Biochemist: The target is zinc D-Ala-D-Ala carboxypeptidase: MPSQTAHFKAAEWRCKCSRCNKQVAHKMLPKVMEAVEAIRVKAGRPLVLNSAYRCARHPEEAKKAKPGQHNAGTAVDIRVSGGAERLEIIKLGLEFGATGIGVANGFVHLDWRSDTPVAFVY

The starting binder is an antibody Fv: VH: QVQLVESGGGVVQPGRSLRLSCAASGFTYNALFSHWVRQAPGKGLEWVAVILQFGFNQYYADSVKGRFTISRDNSKNTLYLQMNSLRAEDTAVYYCAREVLPEKQGIAFMNIWGQGTMVTVSS VL: DIQMTQSPSTLSASVGDRVTITCRASQSVKIYLAWYQQKPGKAPKLLIYKASSLESGVPLRFSGSGSGTEFTLTISSLQPDDFATYYCQQDRTFATFGQGTKVEIK

Where do they meet?

Structural biologist: Every structure and binding outcome here is a computational prediction, not a measurement. Numbering is sequential along each chain; I call binder residues heavy or light, and unlabelled residues are the target's. The site is largely helical. Heavy CDR2 hydrogen-bonds to E34, heavy F33 rests against A38, V41, K42 and F96, and heavy E99 and light D91 form salt bridges with K42.

Biochemist: What does heavy L32G/G55R/L101Y do?

Structural biologist: Predicted affinity falls sharply. Originally, heavy L32 grazes E37 and V41, the heavy G55 backbone bonds to E34, and heavy L101 lies against H7 and V41. The variant cannot be placed reliably, so its contacts offer no explanation.

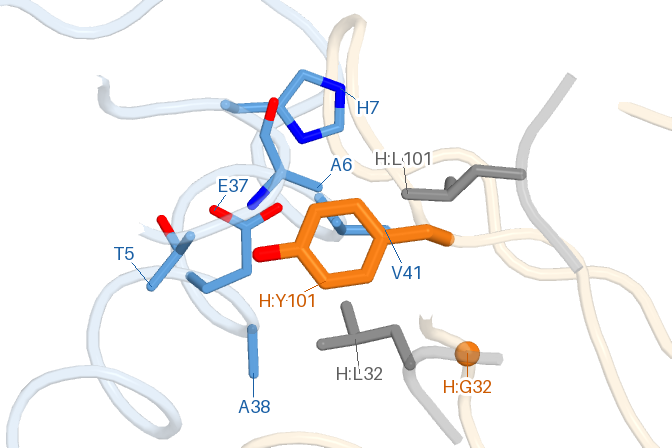
Heavy L101Y/L32G overlaid on the earlier pose near H7, E37 and V41, with old side chains gray, new ones orange and target residues blue. Only one of the repeated predictions is pictured each time, with dashes for its possible hydrogen bonds; some don't hold up in repeat predictions, and the text doesn't count them.

Biochemist: And heavy L52F/N57E/G106T?

Structural biologist: It brings a large fall in predicted affinity. Heavy F52 reaches beyond E34 to E37 and A38, and heavy T106 brushes R40, but heavy E57 loses asparagine's side-chain hydrogen bonds to K31 and E34. The binder shifts, breaking heavy E99's salt bridge. An acid beside E34 may be unwelcome.

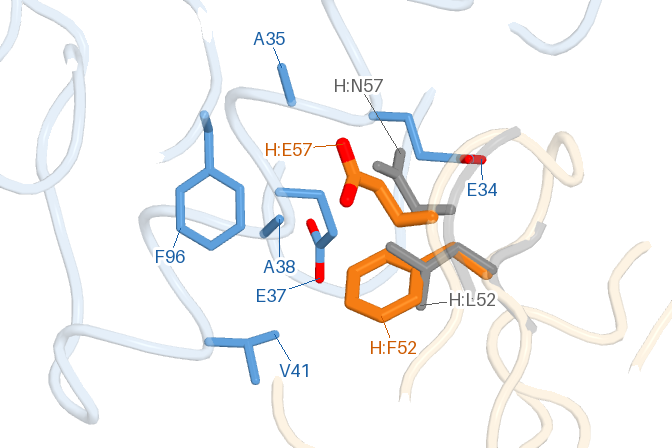
Heavy N57E/L52F near E34, E37 and A38, with the old binder overlaid on the new pose.

Biochemist: What about light K30Y/T93D/F94H?

Structural biologist: Predicted affinity drops steeply. Light K30's salt bridge to E88 and light T93's hydrogen bond to E95 disappear. Light H94 bonds to the E95 backbone but gives up phenylalanine's contact with F96, and the pose moves. Any of these losses could matter.

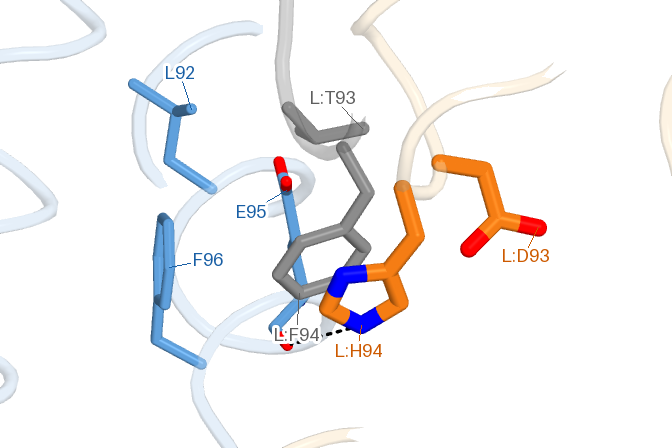
Light F94H/T93D beside E95 and F96.

Biochemist: How does heavy G55S/F56L/Y59F fare?

Structural biologist: Its predicted affinity is far lower. Heavy S55 adds a hydrogen bond to E34, but heavy L56 loses the ring's hold on P30, K31 and E34. Heavy F59, lacking a hydroxyl, no longer bonds to the F96 backbone and meets E95 in a shifted pose.

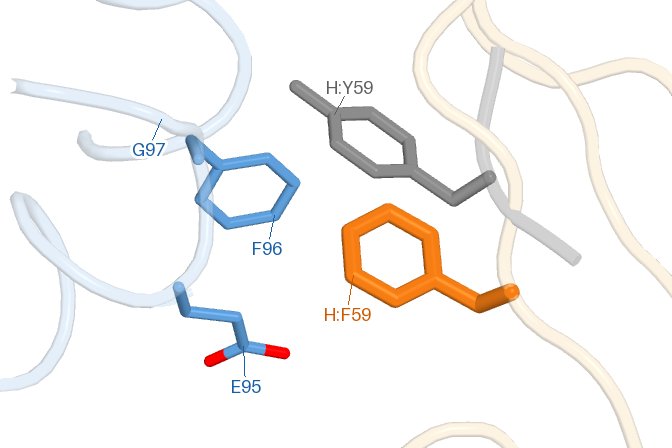
Heavy Y59F beside E95 and F96.

Biochemist: And heavy F33W/L52Y/F54H?

Structural biologist: Predicted affinity falls a long way. Before, heavy F33 covers A38 and V41, heavy L52 meets E34, and heavy F54 spans P2, T5, P30 and E34. Larger rings at heavy 33 and 52 might crowd the helix, but no dependable pose emerges to confirm that.

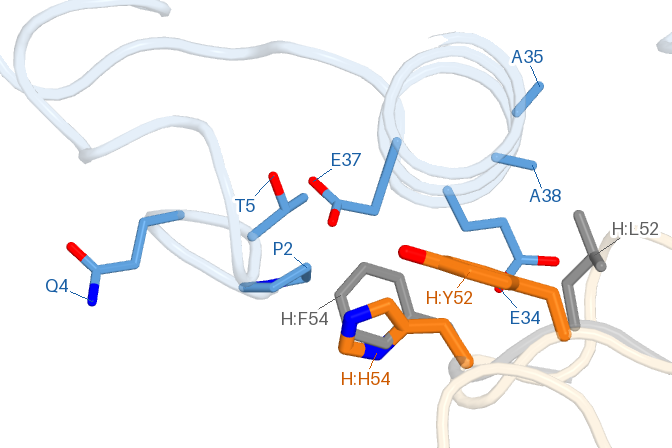
Heavy F54H/L52Y overlaid on the earlier pose near P2, T5 and E34.

Biochemist: What happens with heavy G106M?

Structural biologist: Predicted affinity is about unchanged, so the starting design stays. Methionine reaches P46 from a CDR3 position with no stable contact before, while heavy F54 leaves T5 and heavy N57 fits less closely against E34, perhaps cancelling the gain.

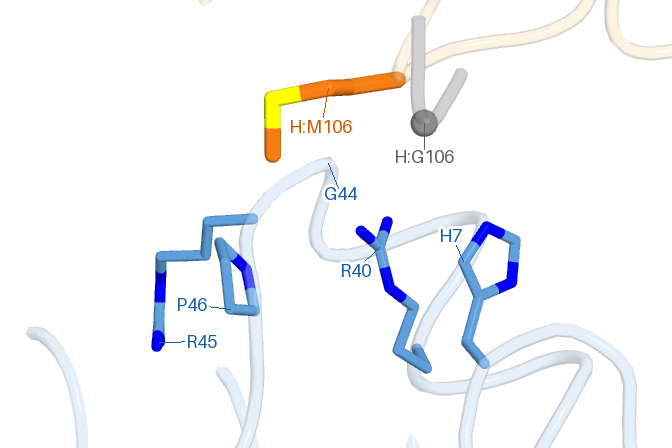
Heavy G106M near R40 and P46.

Biochemist: And heavy G55A/F56P with light Y32W?

Structural biologist: There is a steep fall in predicted affinity, with no trustworthy pose. Both original heavy residues bond to E34 through their backbones, and light Y32 bonds to the K42 and A43 backbones. Proline's missing amide hydrogen is one possible cause.

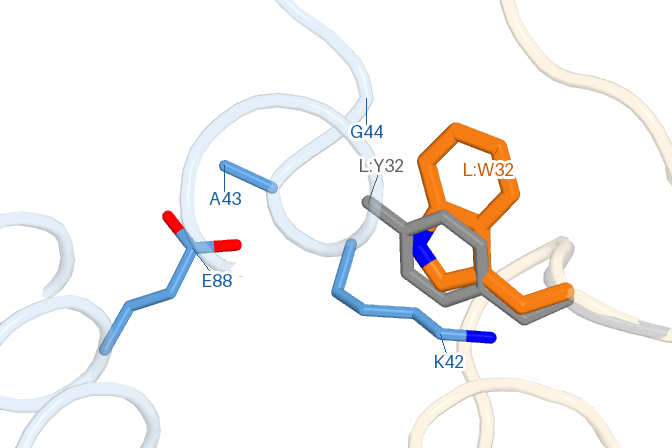
Light Y32W overlaid on the earlier pose near K42 and A43.

Biochemist: What does heavy F56Y do?

Structural biologist: Predicted affinity holds roughly level, and the mutation is not kept. Tyrosine preserves the contacts with P30, K31 and E34, including the backbone bond, although some contacts elsewhere slip. Its hydroxyl seems to add little.

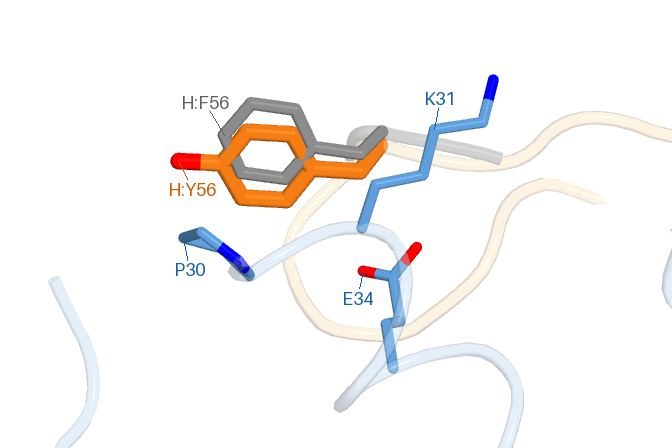
Heavy F56Y beside P30, K31 and E34.

Biochemist: And heavy F56Y/G106D with light Y32H?

Structural biologist: Predicted affinity rises, making this the best design so far, and all three mutations carry forward. Heavy D106 forms a salt bridge with R40, which glycine cannot. Heavy Y56 keeps the ring's contacts, and light H32 holds K42 but releases A43. Elsewhere, heavy E99 loses its bridge and heavy Y59 its bond to F96. Since heavy F56Y alone is neutral, the new charge pair is a plausible cause, but light H32 could also contribute.

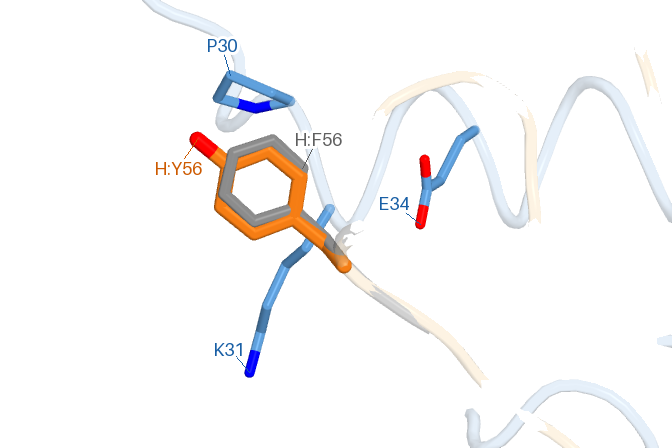
Heavy F56Y with P30, K31 and E34.

Biochemist: From there, what about heavy Y56D?

Structural biologist: Predicted affinity falls. Aspartate keeps K31 and the backbone bond but loses P30 and puts a negative charge near E34. Repulsion and lost ring surface probably outweigh the bonds that heavy Y59 and heavy E99 regain.

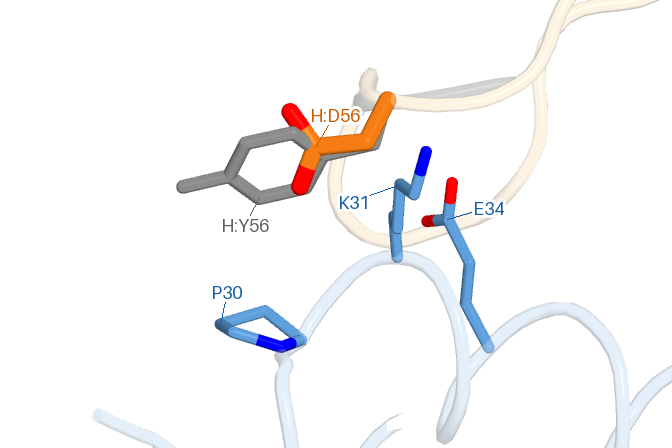
Heavy Y56D beside P30, K31 and E34.

Biochemist: And heavy N57F?

Structural biologist: This raises predicted affinity and becomes the best design so far. Asparagine's side-chain hydrogen bonds to K31 and E34 give way to a ring lying against K31, E34, A35 and F96, while the backbone bond to E34 survives. Heavy L52 also reaches F96, and the heavy Q53 backbone bonds to E34. Covering this partly nonpolar patch appears worth more than the lost bonds.

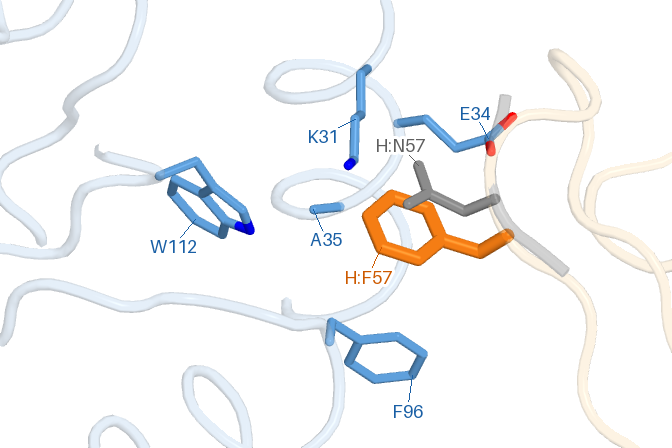
Heavy N57F among K31, E34, A35 and F96.

Biochemist: With that included, what does heavy G55P do?

Structural biologist: Predicted affinity plunges, and no reliable pose remains. Glycine's backbone bonds to E34; proline cannot donate that bond and restricts how the loop bends, either of which could be responsible.

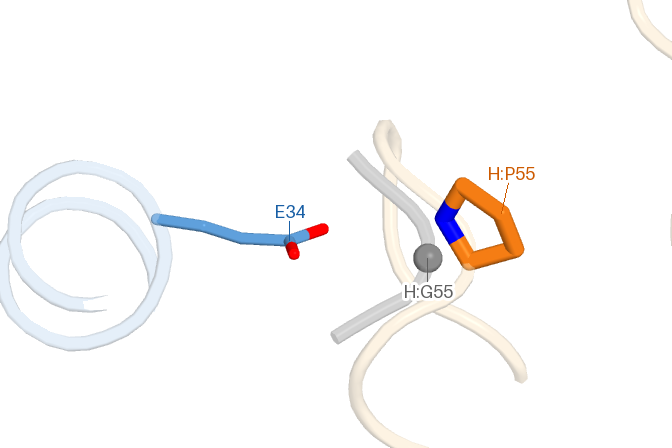
Heavy G55P beside E34.

Biochemist: And heavy G55N with light R92T/T93Q?

Structural biologist: Predicted affinity falls greatly, which the contacts do not explain. Heavy N55 retains the backbone bond to E34, and the light positions lose only glancing contacts. The loop may need glycine's conformational freedom, but this design does not isolate that.

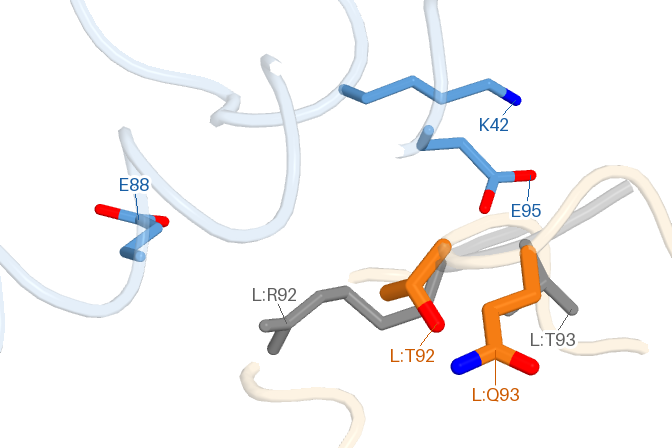
Light R92T/T93Q near K42, E88 and E95.

Biochemist: How about heavy F54Y/G55V/Y56L?

Structural biologist: It lowers predicted affinity. In a shifted pose, heavy Y54 exchanges P2 and P30 for K31, heavy V55 settles against K31, E34 and A35, and heavy L56 disengages. Heavy F57 also loses K31 and its bond to E34, so the new contacts seem to come at their neighbours' expense.

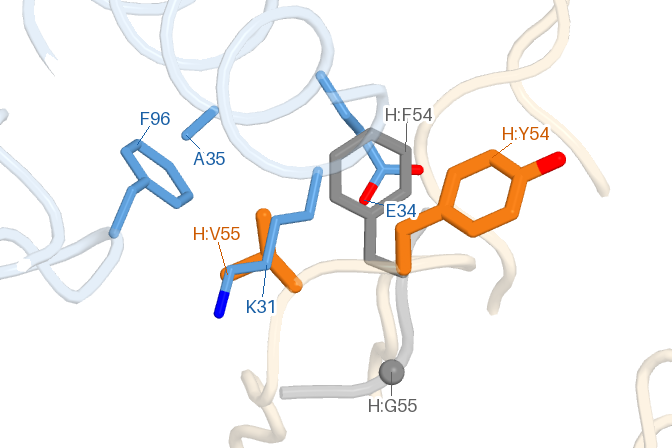
Heavy F54Y/G55V near K31, E34 and A35, with the old binder overlaid on the new pose.

Biochemist: And light T93G?

Structural biologist: Predicted affinity hardly moves, so threonine stays. It only skims K42 and E95, while glycine makes a backbone hydrogen bond to K42. This side chain apparently contributes little here.

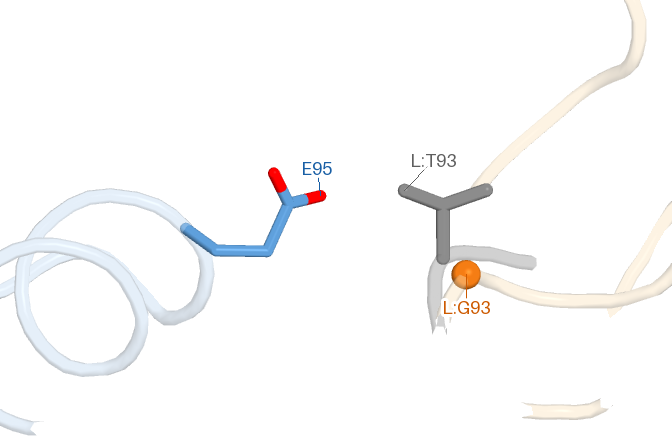
Light T93G beside E95.

Biochemist: What about heavy F33Y/L52A/F54I?

Structural biologist: A large fall in predicted affinity follows. Beforehand, heavy F33 touches A38, V41 and K42, heavy L52 touches E34 and F96, and heavy F54 touches P2, P30 and E34. Shrinking the latter two may remove useful surface, but the new pose is too uncertain to tell.

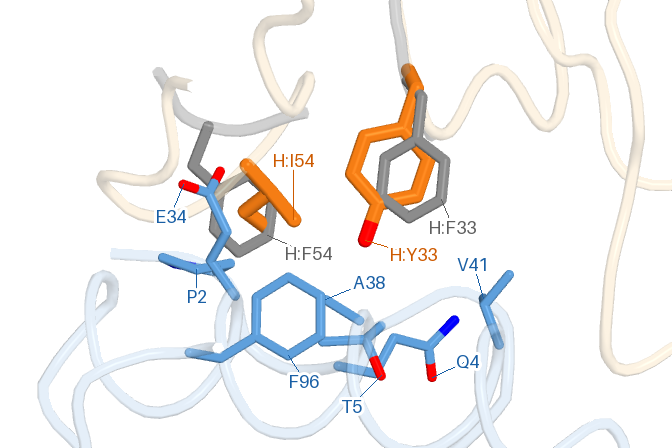
Heavy F54I/F33Y overlaid on the earlier pose near P2, E34, A38 and V41.

Biochemist: And heavy Y56G?

Structural biologist: Predicted affinity falls sharply. The backbone still bonds to E34, but the ring's contacts with P30, K31 and E34 vanish, and heavy F57 loses both F96 and its own bond to E34. The ring probably braces the loop as well as covering the target.

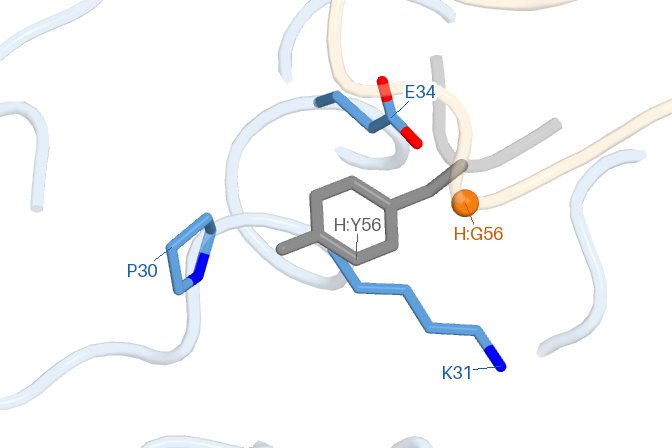
Heavy Y56G beside P30, K31 and E34.

Biochemist: Which design is best overall?

Structural biologist: Heavy F56Y/N57F/G106D with light Y32H, which has a confidently modelled interface and predicted affinity far above the start: VH: QVQLVESGGGVVQPGRSLRLSCAASGFTYNALFSHWVRQAPGKGLEWVAVILQFGYFQYYADSVKGRFTISRDNSKNTLYLQMNSLRAEDTAVYYCAREVLPEKQDIAFMNIWGQGTMVTVSS VL: DIQMTQSPSTLSASVGDRVTITCRASQSVKIHLAWYQQKPGKAPKLLIYKASSLESGVPLRFSGSGSGTEFTLTISSLQPDDFATYYCQQDRTFATFGQGTKVEIK

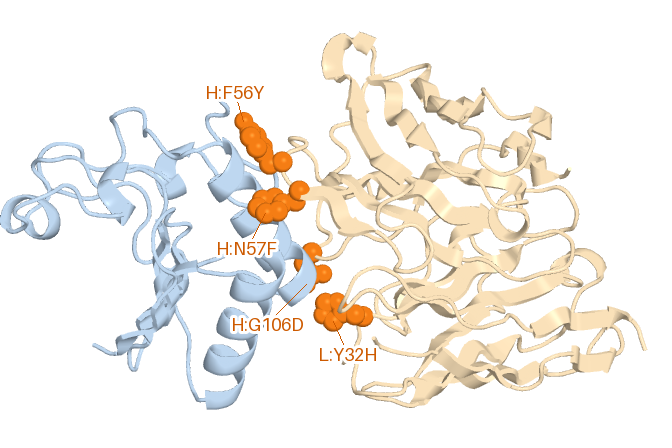
The final complex, with the target pale blue, the binder pale orange and side chains that differ from the start as orange spheres.

Biochemist: So what does this target want from a binder?

Structural biologist: The predictions favor a heavy CDR2 whose backbone, from 53 through 57, hydrogen-bonds to E34 while aromatic rings cover the surrounding surface. That means phenylalanine or tyrosine at heavy 56, against P30 and K31, and phenylalanine at heavy 57, reaching A35 and F96. Heavy F33, heavy F54 and light F94 supply further nonpolar contact, though none is changed alone.

Charges are matched too: light D91 with K42, which light H32 also holds, and light K30 with E88. Aspartate at heavy 106 may help, but it arrives with other mutations, and its R40 bridge is not among the final contacts.

The predictions argue against an acid or glycine at heavy 56, and against replacing heavy G55: every design doing so has lower predicted affinity, although only proline is tried by itself.